# Side-chain substitutions in a minibinder against a fungal RNase III domain

The binder covered a largely helical surface of an RNase III domain-containing protein from Penicillium atrosanguineum, where leucines and phenylalanines lay among charged and polar residues. All structures and outcomes were computed, not measured, with each sequence change judged from the predicted interface.

Target sequence: MPCFLASEQIQVLEETLNYTFKDKALLSRVFEAASSTSTPEGNKRLALLGRSLLGFLRNLKSVEQDLAVVDMNSHFLRNSAAKRLATLGFTKSLQQFIRVNPASSLTDHVSDKLMALSMEALLAAVFLDCQRDLTITCEFATGLRIL

Starting binder, 73 residues: RDDDDDDDDDLDYFFGDDDDDDDVINFIRRAFRRLRRRYRRNRSDDNDRDYLRQLAQISWQLLMYRLQKFDRD

Modelled complex:
Amino acid sequence: MPCFLASEQIQVLEETLNYTFKDKALLSRVFEAASSTSTPEGNKRLALLGRSLLGFLRNLKSVEQDLAVVDMNSHFLRNSAAKRLATLGFTKSLQQFIRVNPASSLTDHVSDKLMALSMEALLAAVFLDCQRDLTITCEFATGLRIL
Amino acid sequence: RDDDDDDDDDLDYFFGDDDDDDDVINFIRRAFRRLRRRYRRNRSDDNDRDYLRQLAQISWQLLMYRLQKFDRD
Repeated sequence: MPCFLASEQIQVLEETLNYTFKDKALLSRVFEAASSTSTPEGNKRLALLGRSLLGFLRNLKSVEQDLAVVDMNSHFLRNSAAKRLATLGFTKSLQQFIRVNPASSLTDHVSDKLMALSMEALLAAVFLDCQRDLTITCEFATGLRIL
Repeated sequence: RDDDDDDDDDLDYFFGDDDDDDDVINFIRRAFRRLRRRYRRNRSDDNDRDYLRQLAQISWQLLMYRLQKFDRD
């Protein structure tokens, strides 16, 4: 499948993320919105995996740091976590790399929900690209302030 | 502050987009709710530590299940 990100966009993105993908097509899939008939569900499968991965990593960190349970419940299961992920993504200007449905002429902007999904998919993509190494994945998430 | 309402909203987000008919997902979701309810009724320093460990175990089980589904597809 053709990668919709140009080589220059990939270079800027990898510098921003401080991670170099072995599989550039995987990085491209992270930023593909749903509704493409050639890419079923877009980044949704990656996003669900990344959501579970982030939840586990937060819980593991809380066990290791002996955090108060009230704070853990607020961080692990709060619905507002998606808004925090979206804010992080916009702060890094990642919206410029997200491919939305070209047929949607109603809006060119990236929603908070789509940015949050993309951030979750990104975490999963790093996890898969580094051969499912939780240490590398945790360091990536911490460096990007996701964790 | 409506802390009790946050439980269902958080779980709806966390398990959103999953198949409603997936019995494994529904079992894990109920395990999260049961664990949270039990902790709220039995707070102590020893129970806090035990709660954190069980929360990590359940979230690991969910991660492994979703990874298995990802690999199958």

Each mutant was built on the best design so far, the incumbent. Substituted residues are always the binder's.

## 1. Gly16Ser and Asp73Gln

Gly16, in a loop, had no stable contact, and the terminal Asp73 grazed target Arg45. The model suggested that this mutant may well bind more tightly than the starting design, and it became the incumbent. Gln73 packed against Arg45, while Ser16 brushed target Leu48 and Arg51. Either small addition could have helped.

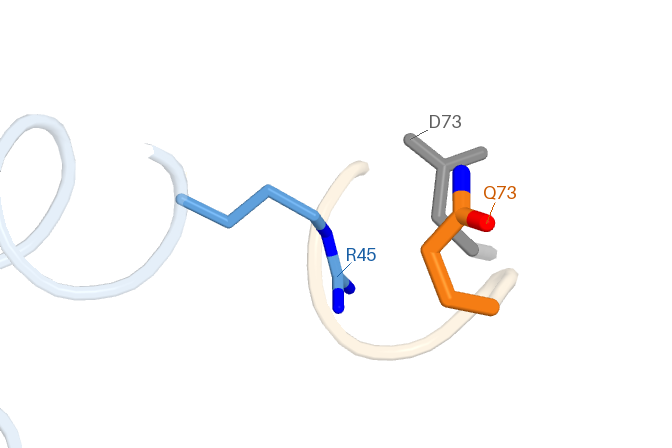
Asp73Gln beside target Arg45, with the old side chain gray, the new one orange and target residues blue. The close-ups each come from a single predicted structure, whose polar contacts are dashed; the text counts only contacts that most of the models share.

## 2. Asp18Glu, Asp48Asn, Tyr51Leu and Arg53Gln

Asp18 formed a salt bridge with target Lys44. In helix 4, Asp48 and Tyr51 lay against target Val69, and Arg53 grazed target Val63. Predicted binding matched that of the incumbent, which was retained. Glu18 kept the bridge, Gln53 packed on Val63, and Asn48 and Leu51 shifted to target Met72, apparently an even exchange.

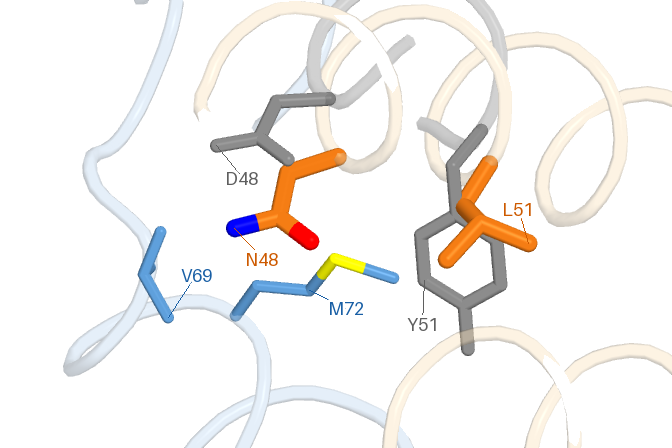
Asp48Asn and Tyr51Leu with target Val69 and Met72.

## 3. Phe14Gly, Ser59Thr, Leu67Val and Phe70Met

Phe14 covered target Gly55, and Ser59 contacted target Phe56 and Asn59. Leu67 met target Leu49, Phe127 and Arg132, while Phe70 nestled among target Arg45, Leu46, Leu49 and Leu128. In simulations, the mutant bound far less favorably and was discarded. Thr59 preserved its contacts, but Gly14 made only glancing ones, Val67 kept only Arg132 and Met70 only Leu46. Lost hydrophobic packing was the likely cause.

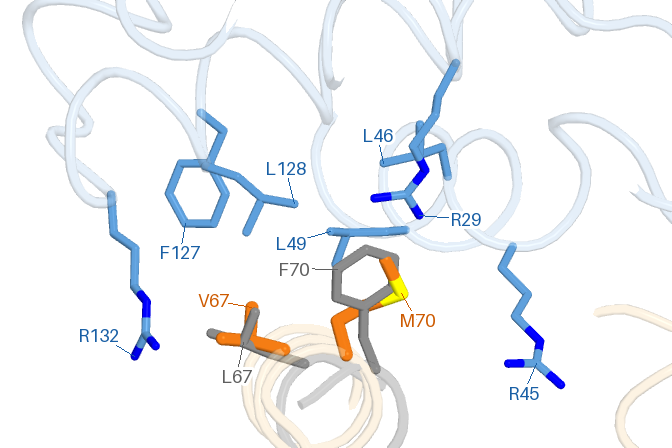
Phe70Met and Leu67Val with target Arg45, Leu46, Leu49, Phe127, Leu128 and Arg132.

## 4. Tyr13Met and Leu55Tyr

Tyr13, in helix 1, rested on target Arg51 and Ala81, and Leu55, in helix 4, on target Asn59 and Phe76. The mutant was predicted to perform far worse than the incumbent and was dropped. Met13 traded Arg51 for target Arg78, and Tyr55 lost Phe76. Losing an aromatic ring against arginine, or a compact leucine against phenylalanine, could each explain this.

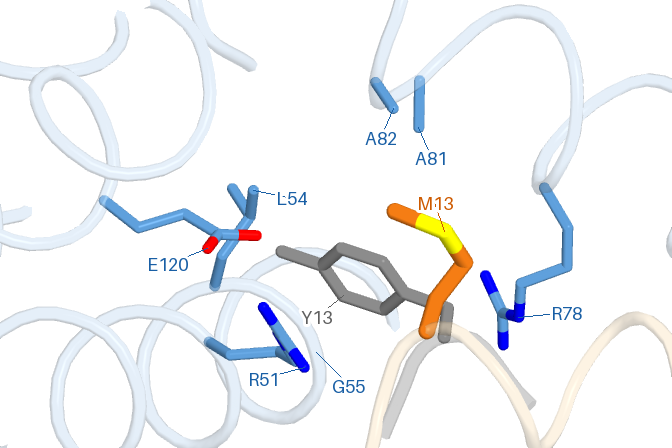
Tyr13Met with target Arg51, Arg78, Ala81, Ala82 and Glu120.

## 5. Phe14Tyr and Trp60Tyr

Phe14 lay over target Gly55, and Trp60 spanned target Phe56 and Leu134. By prediction, this mutant may well bind as tightly as the incumbent, which stayed. Tyr14 added a hydrogen bond to target Asn59, while the smaller Tyr60 lost Leu134. The effects may have cancelled, or both been minor.

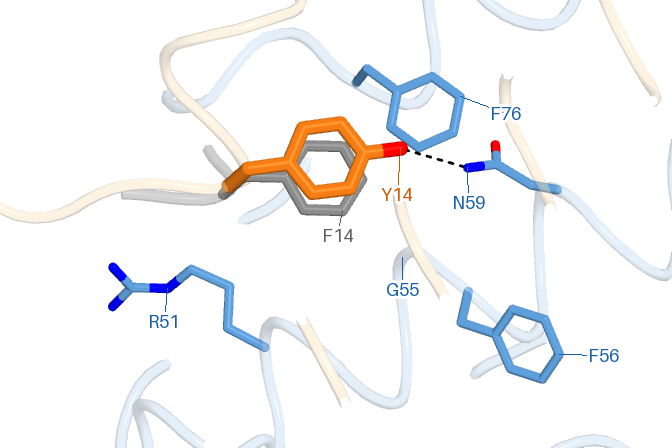
Phe14Tyr with target Gly55 and Asn59.

## 6. Leu63Met and Phe70Leu

Leu63 sat against target Ser52, Leu53 and Phe56. Phe70 occupied its leucine-lined site, its backbone hydrogen-bonded to target Arg45. Computed binding was much weaker, and the pair was rejected. Met63 lost Phe56, and Leu70 retained only packing on Arg45, suggesting that it could not replace the ring's broad nonpolar face.

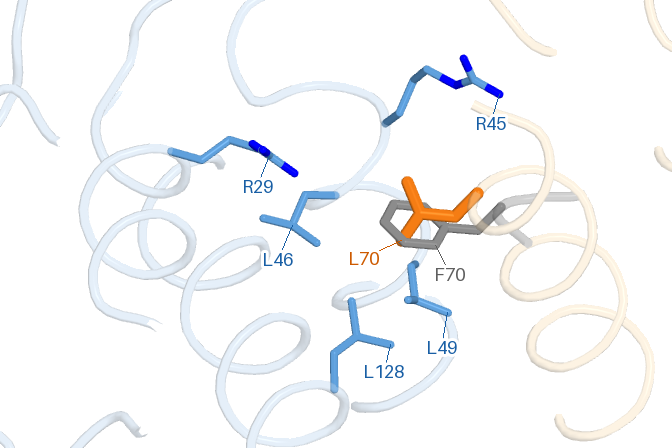
Phe70Leu with target Arg45, Leu46, Leu49 and Leu128.

## 7. Asp10Glu, Tyr51Gln, Leu62Phe and Arg66Gln

Asp10 and Leu62 grazed target Phe76 and Ser52, respectively, and Tyr51 touched target Val69. Arg66 lay along target Leu48 and hydrogen-bonded to Ser52. The simulated complex was less favorable, so the incumbent stood. Glu10 reached target Arg78, and Phe62 and Gln66 packed on Ser52. However, Gln51 lost steady contact and Gln66 lacked both of the arginine's interactions, which perhaps outweighed those gains.

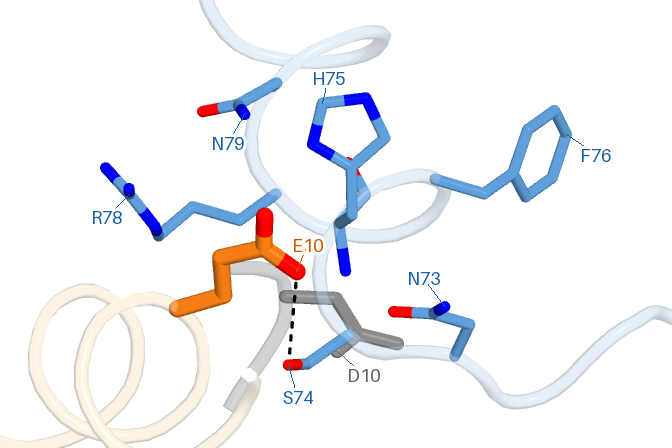
Asp10Glu near target Phe76 and Arg78, with the old binder laid onto the new pose.

## 8. Trp60Val and Phe70Trp

Trp60 bridged target Phe56 and Leu134, and Phe70 lay between target Arg45 and the neighboring leucines. This mutant fared worse than the incumbent in the model and was set aside. Val60 lost Leu134. Trp70 kept target Leu46 and Leu128 and reached target Arg29, but left Arg45 and Leu49, so the larger ring may have fitted less well.

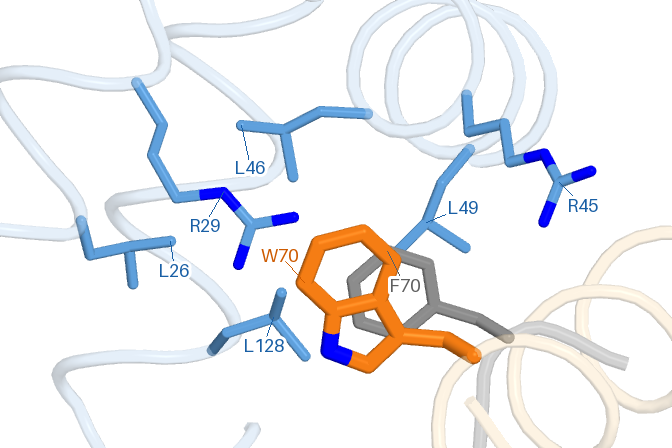
Phe70Trp with target Arg29, Arg45, Leu46, Leu49 and Leu128.

## 9. Asp10Glu and Leu52Gln

Asp10 skimmed target Phe76, and Leu52, in helix 4, packed against target Val69 and Met72. The mutant was expected to bind about as tightly as the incumbent and was not adopted. Glu10 remained peripheral. Gln52 lost Met72 but hydrogen-bonded to the backbone of target Leu67, suggesting that this loop could accommodate a polar partner.

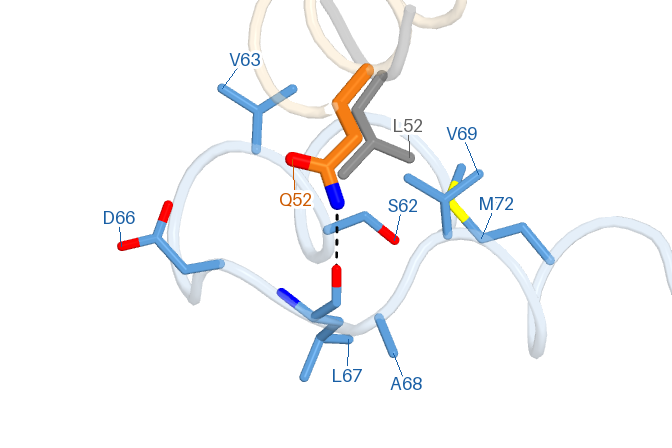
Leu52Gln with target Leu67, Val69 and Met72.

## 10. Phe14Leu and Leu55His

Phe14 rested on target Gly55, and Leu55 on target Asn59 and Phe76. Predicted binding was weaker, and neither substitution was kept. Leu14 made only light contact. His55 hydrogen-bonded to Asn59 but, like Tyr55 earlier, lost Phe76, hinting that a polar ring suited this position less than leucine did.

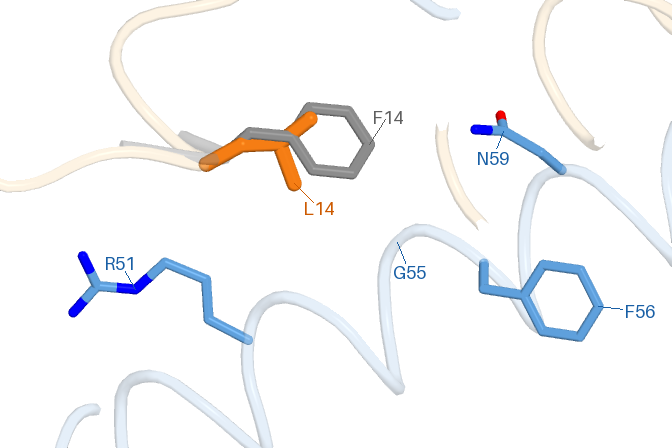
Phe14Leu with target Arg51 and Gly55.

## 11. Phe14Ile and Leu62Ile

Phe14 covered target Gly55, while Leu62 only brushed target Ser52. In simulations, the mutant bound as favorably as the incumbent, which remained in place. Both isoleucines reproduced the old contacts, suggesting that position 14 did not require an aromatic ring.

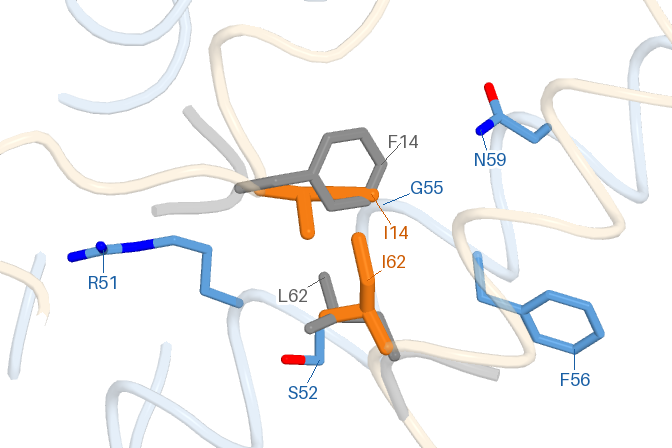
Phe14Ile and Leu62Ile with target Gly55 and Ser52.

## 12. Asp6Leu, Phe14Leu, Leu52Arg and Leu63Phe

Asp6 had no stable partner, and Phe14 lay on target Gly55. Leu52 met target Val69 and Met72, and Leu63 met target Ser52, Leu53 and Phe56. The mutant outperformed the incumbent in the model and replaced it.

Arg52 formed a salt bridge with target Asp66 and a hydrogen bond to the backbone of target Leu67. Phe63 gave up Phe56 but reached target Leu49 and Phe127. Leu6 and Leu14 made little or no contact, so the charge pairing and aromatic packing were the likelier contributors, although neither was isolated.

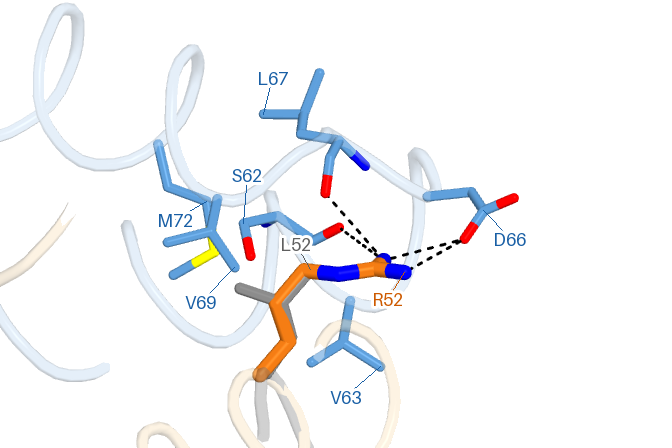
Leu52Arg with target Ser62, Asp66, Leu67 and Met72.

## 13. Leu62Lys and Phe70Ile

Leu62 now packed on target Ser52, and Phe70 still contacted target Arg45, Leu46, Leu49 and Leu128. The mutant was expected to bind less tightly and was discarded. Lys62 kept Ser52, whereas Ile70 touched only Arg45. As with Leu70, loss of the leucine contacts was the probable cost.

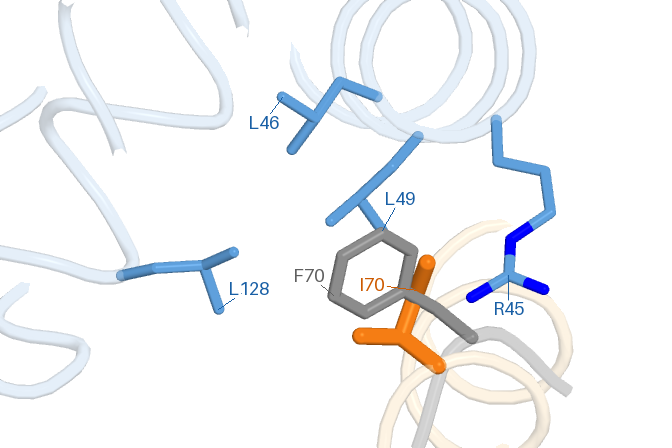
Phe70Ile with target Arg45, Leu46, Leu49 and Leu128.

## 14. Asp4Pro and Leu6Ser

Near the start of helix 1, Asp4 touched target Val70, and Leu6 had no steady partner. Computed binding was about as strong as before, and the incumbent was kept. Neither new residue contacted the target consistently, suggesting that these positions contributed little in this design.

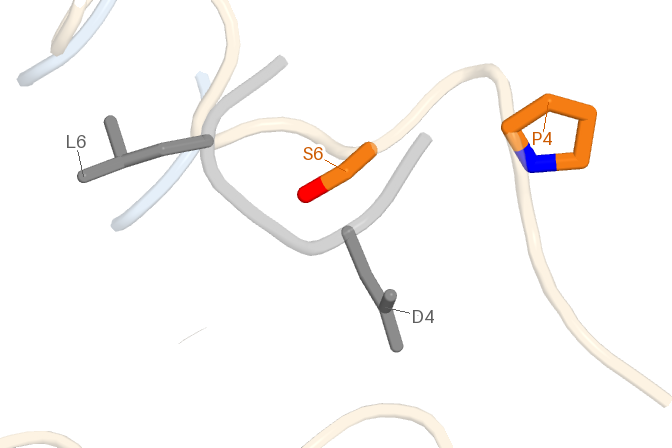
Asp4Pro and Leu6Ser, with the old binder laid onto the new pose and no target residue close enough to draw.

## 15. Phe63Glu and Leu67Val

Phe63 and Leu67, one helical turn apart, shared target Leu49 and Phe127, and Phe63 also met target Ser52 and Leu53. Simulated binding was far less favorable, and the mutant was rejected. The model could not place it reliably, so no new contacts could be assigned. Burying a carboxylate among nonpolar residues is costly, and shortening its neighbor may have compounded the penalty.

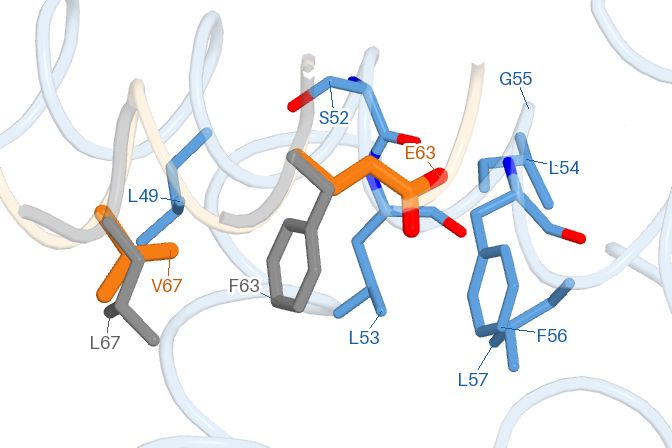
Phe63Glu and Leu67Val near target Leu49, Ser52 and Leu53, with the mutant laid onto the earlier design's pose.

## 16. Asp5Gln, Leu14Tyr, Arg52Tyr and Leu62Ala

Asp5 grazed target Asn73, Leu14 brushed target Leu48 and Arg51, and Leu62 met target Ser52. Arg52 engaged the target loop at Asp66 and Leu67. Predicted performance fell below that of the incumbent, which stayed. Tyr14 hydrogen-bonded to target Asn59, but Gln5 lost contact and Ala62 nearly did. Tyr52 kept only packing on Leu67, and its missing salt bridge and hydrogen bond plausibly contributed to the decline.

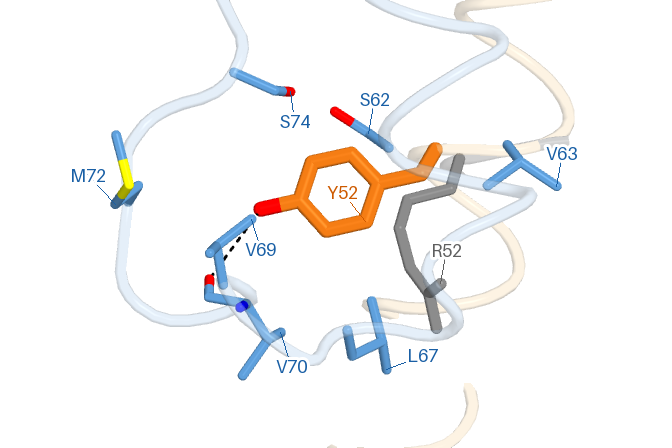
Arg52Tyr with target Ser62, Leu67 and Met72.

## 17. Asp7Met and Ala56Leu

Asp7, in helix 1, lacked a stable contact, and Ala56, in helix 4, touched only target Asn59. The model indicated that this mutant may well bind more tightly, and it became the incumbent. Leu56 reached target Phe56, Leu60 and Val63 as well as Asn59, while Met7 packed on target Val69 and Asn73. Binder Asp10 also gained a salt bridge with target Arg58. Both larger side chains probably covered unused surface, though their effects were not separated.

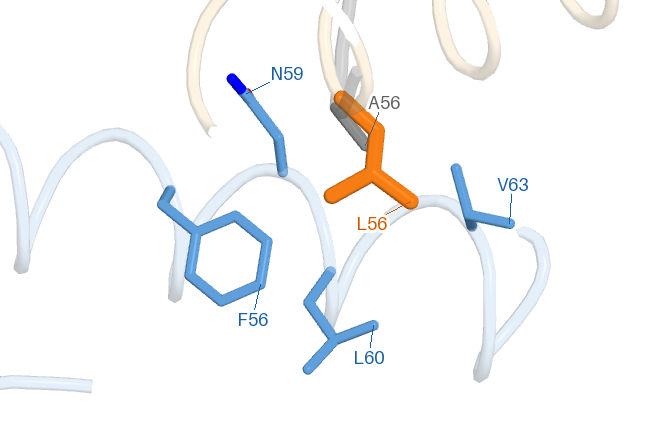
Ala56Leu with target Phe56, Asn59, Leu60 and Val63.

## The best design

Mutant 17 was the best overall, with a confidently modelled interface and far better predicted binding than the start. It carried Asp6Leu, Asp7Met, Phe14Leu, Gly16Ser, Leu52Arg, Ala56Leu, Leu63Phe and Asp73Gln.

Final sequence: RDDDDLMDDDLDYLFSDDDDDDDVINFIRRAFRRLRRRYRRNRSDDNDRDYRRQLLQISWQLFMYRLQKFDRQ

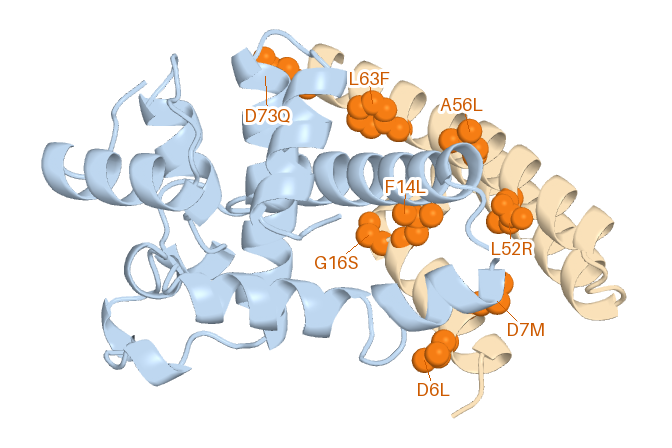
The final complex, with the target pale blue, the binder pale orange and side chains that differ from the start as orange spheres.

## What the predictions favor

The predictions favored a continuous hydrophobic face on binder helix 4. Phe63, Leu67 and Phe70 surrounded target Leu49 and reached target Leu46, Leu53, Phe127 and Leu128, while Leu56 and Trp60 covered the area around target Phe56. In helix 1, the favored design placed Met7 against target Val69 and Tyr13 against target Arg51.

Complementary charges bordered this core: binder Arg52 with target Asp66, and binder Asp10, Asp18 and Asp71 with target Arg58, Lys44 and Arg132, respectively. Binder position 14 tolerated several large side chains.

Because substitutions were always combined, individual effects remain inferences. With that caveat, the predictions argued against replacing binder Phe70 or Tyr13, shortening Leu67 or Arg66, placing a polar ring at position 55, or burying a negative charge at position 63.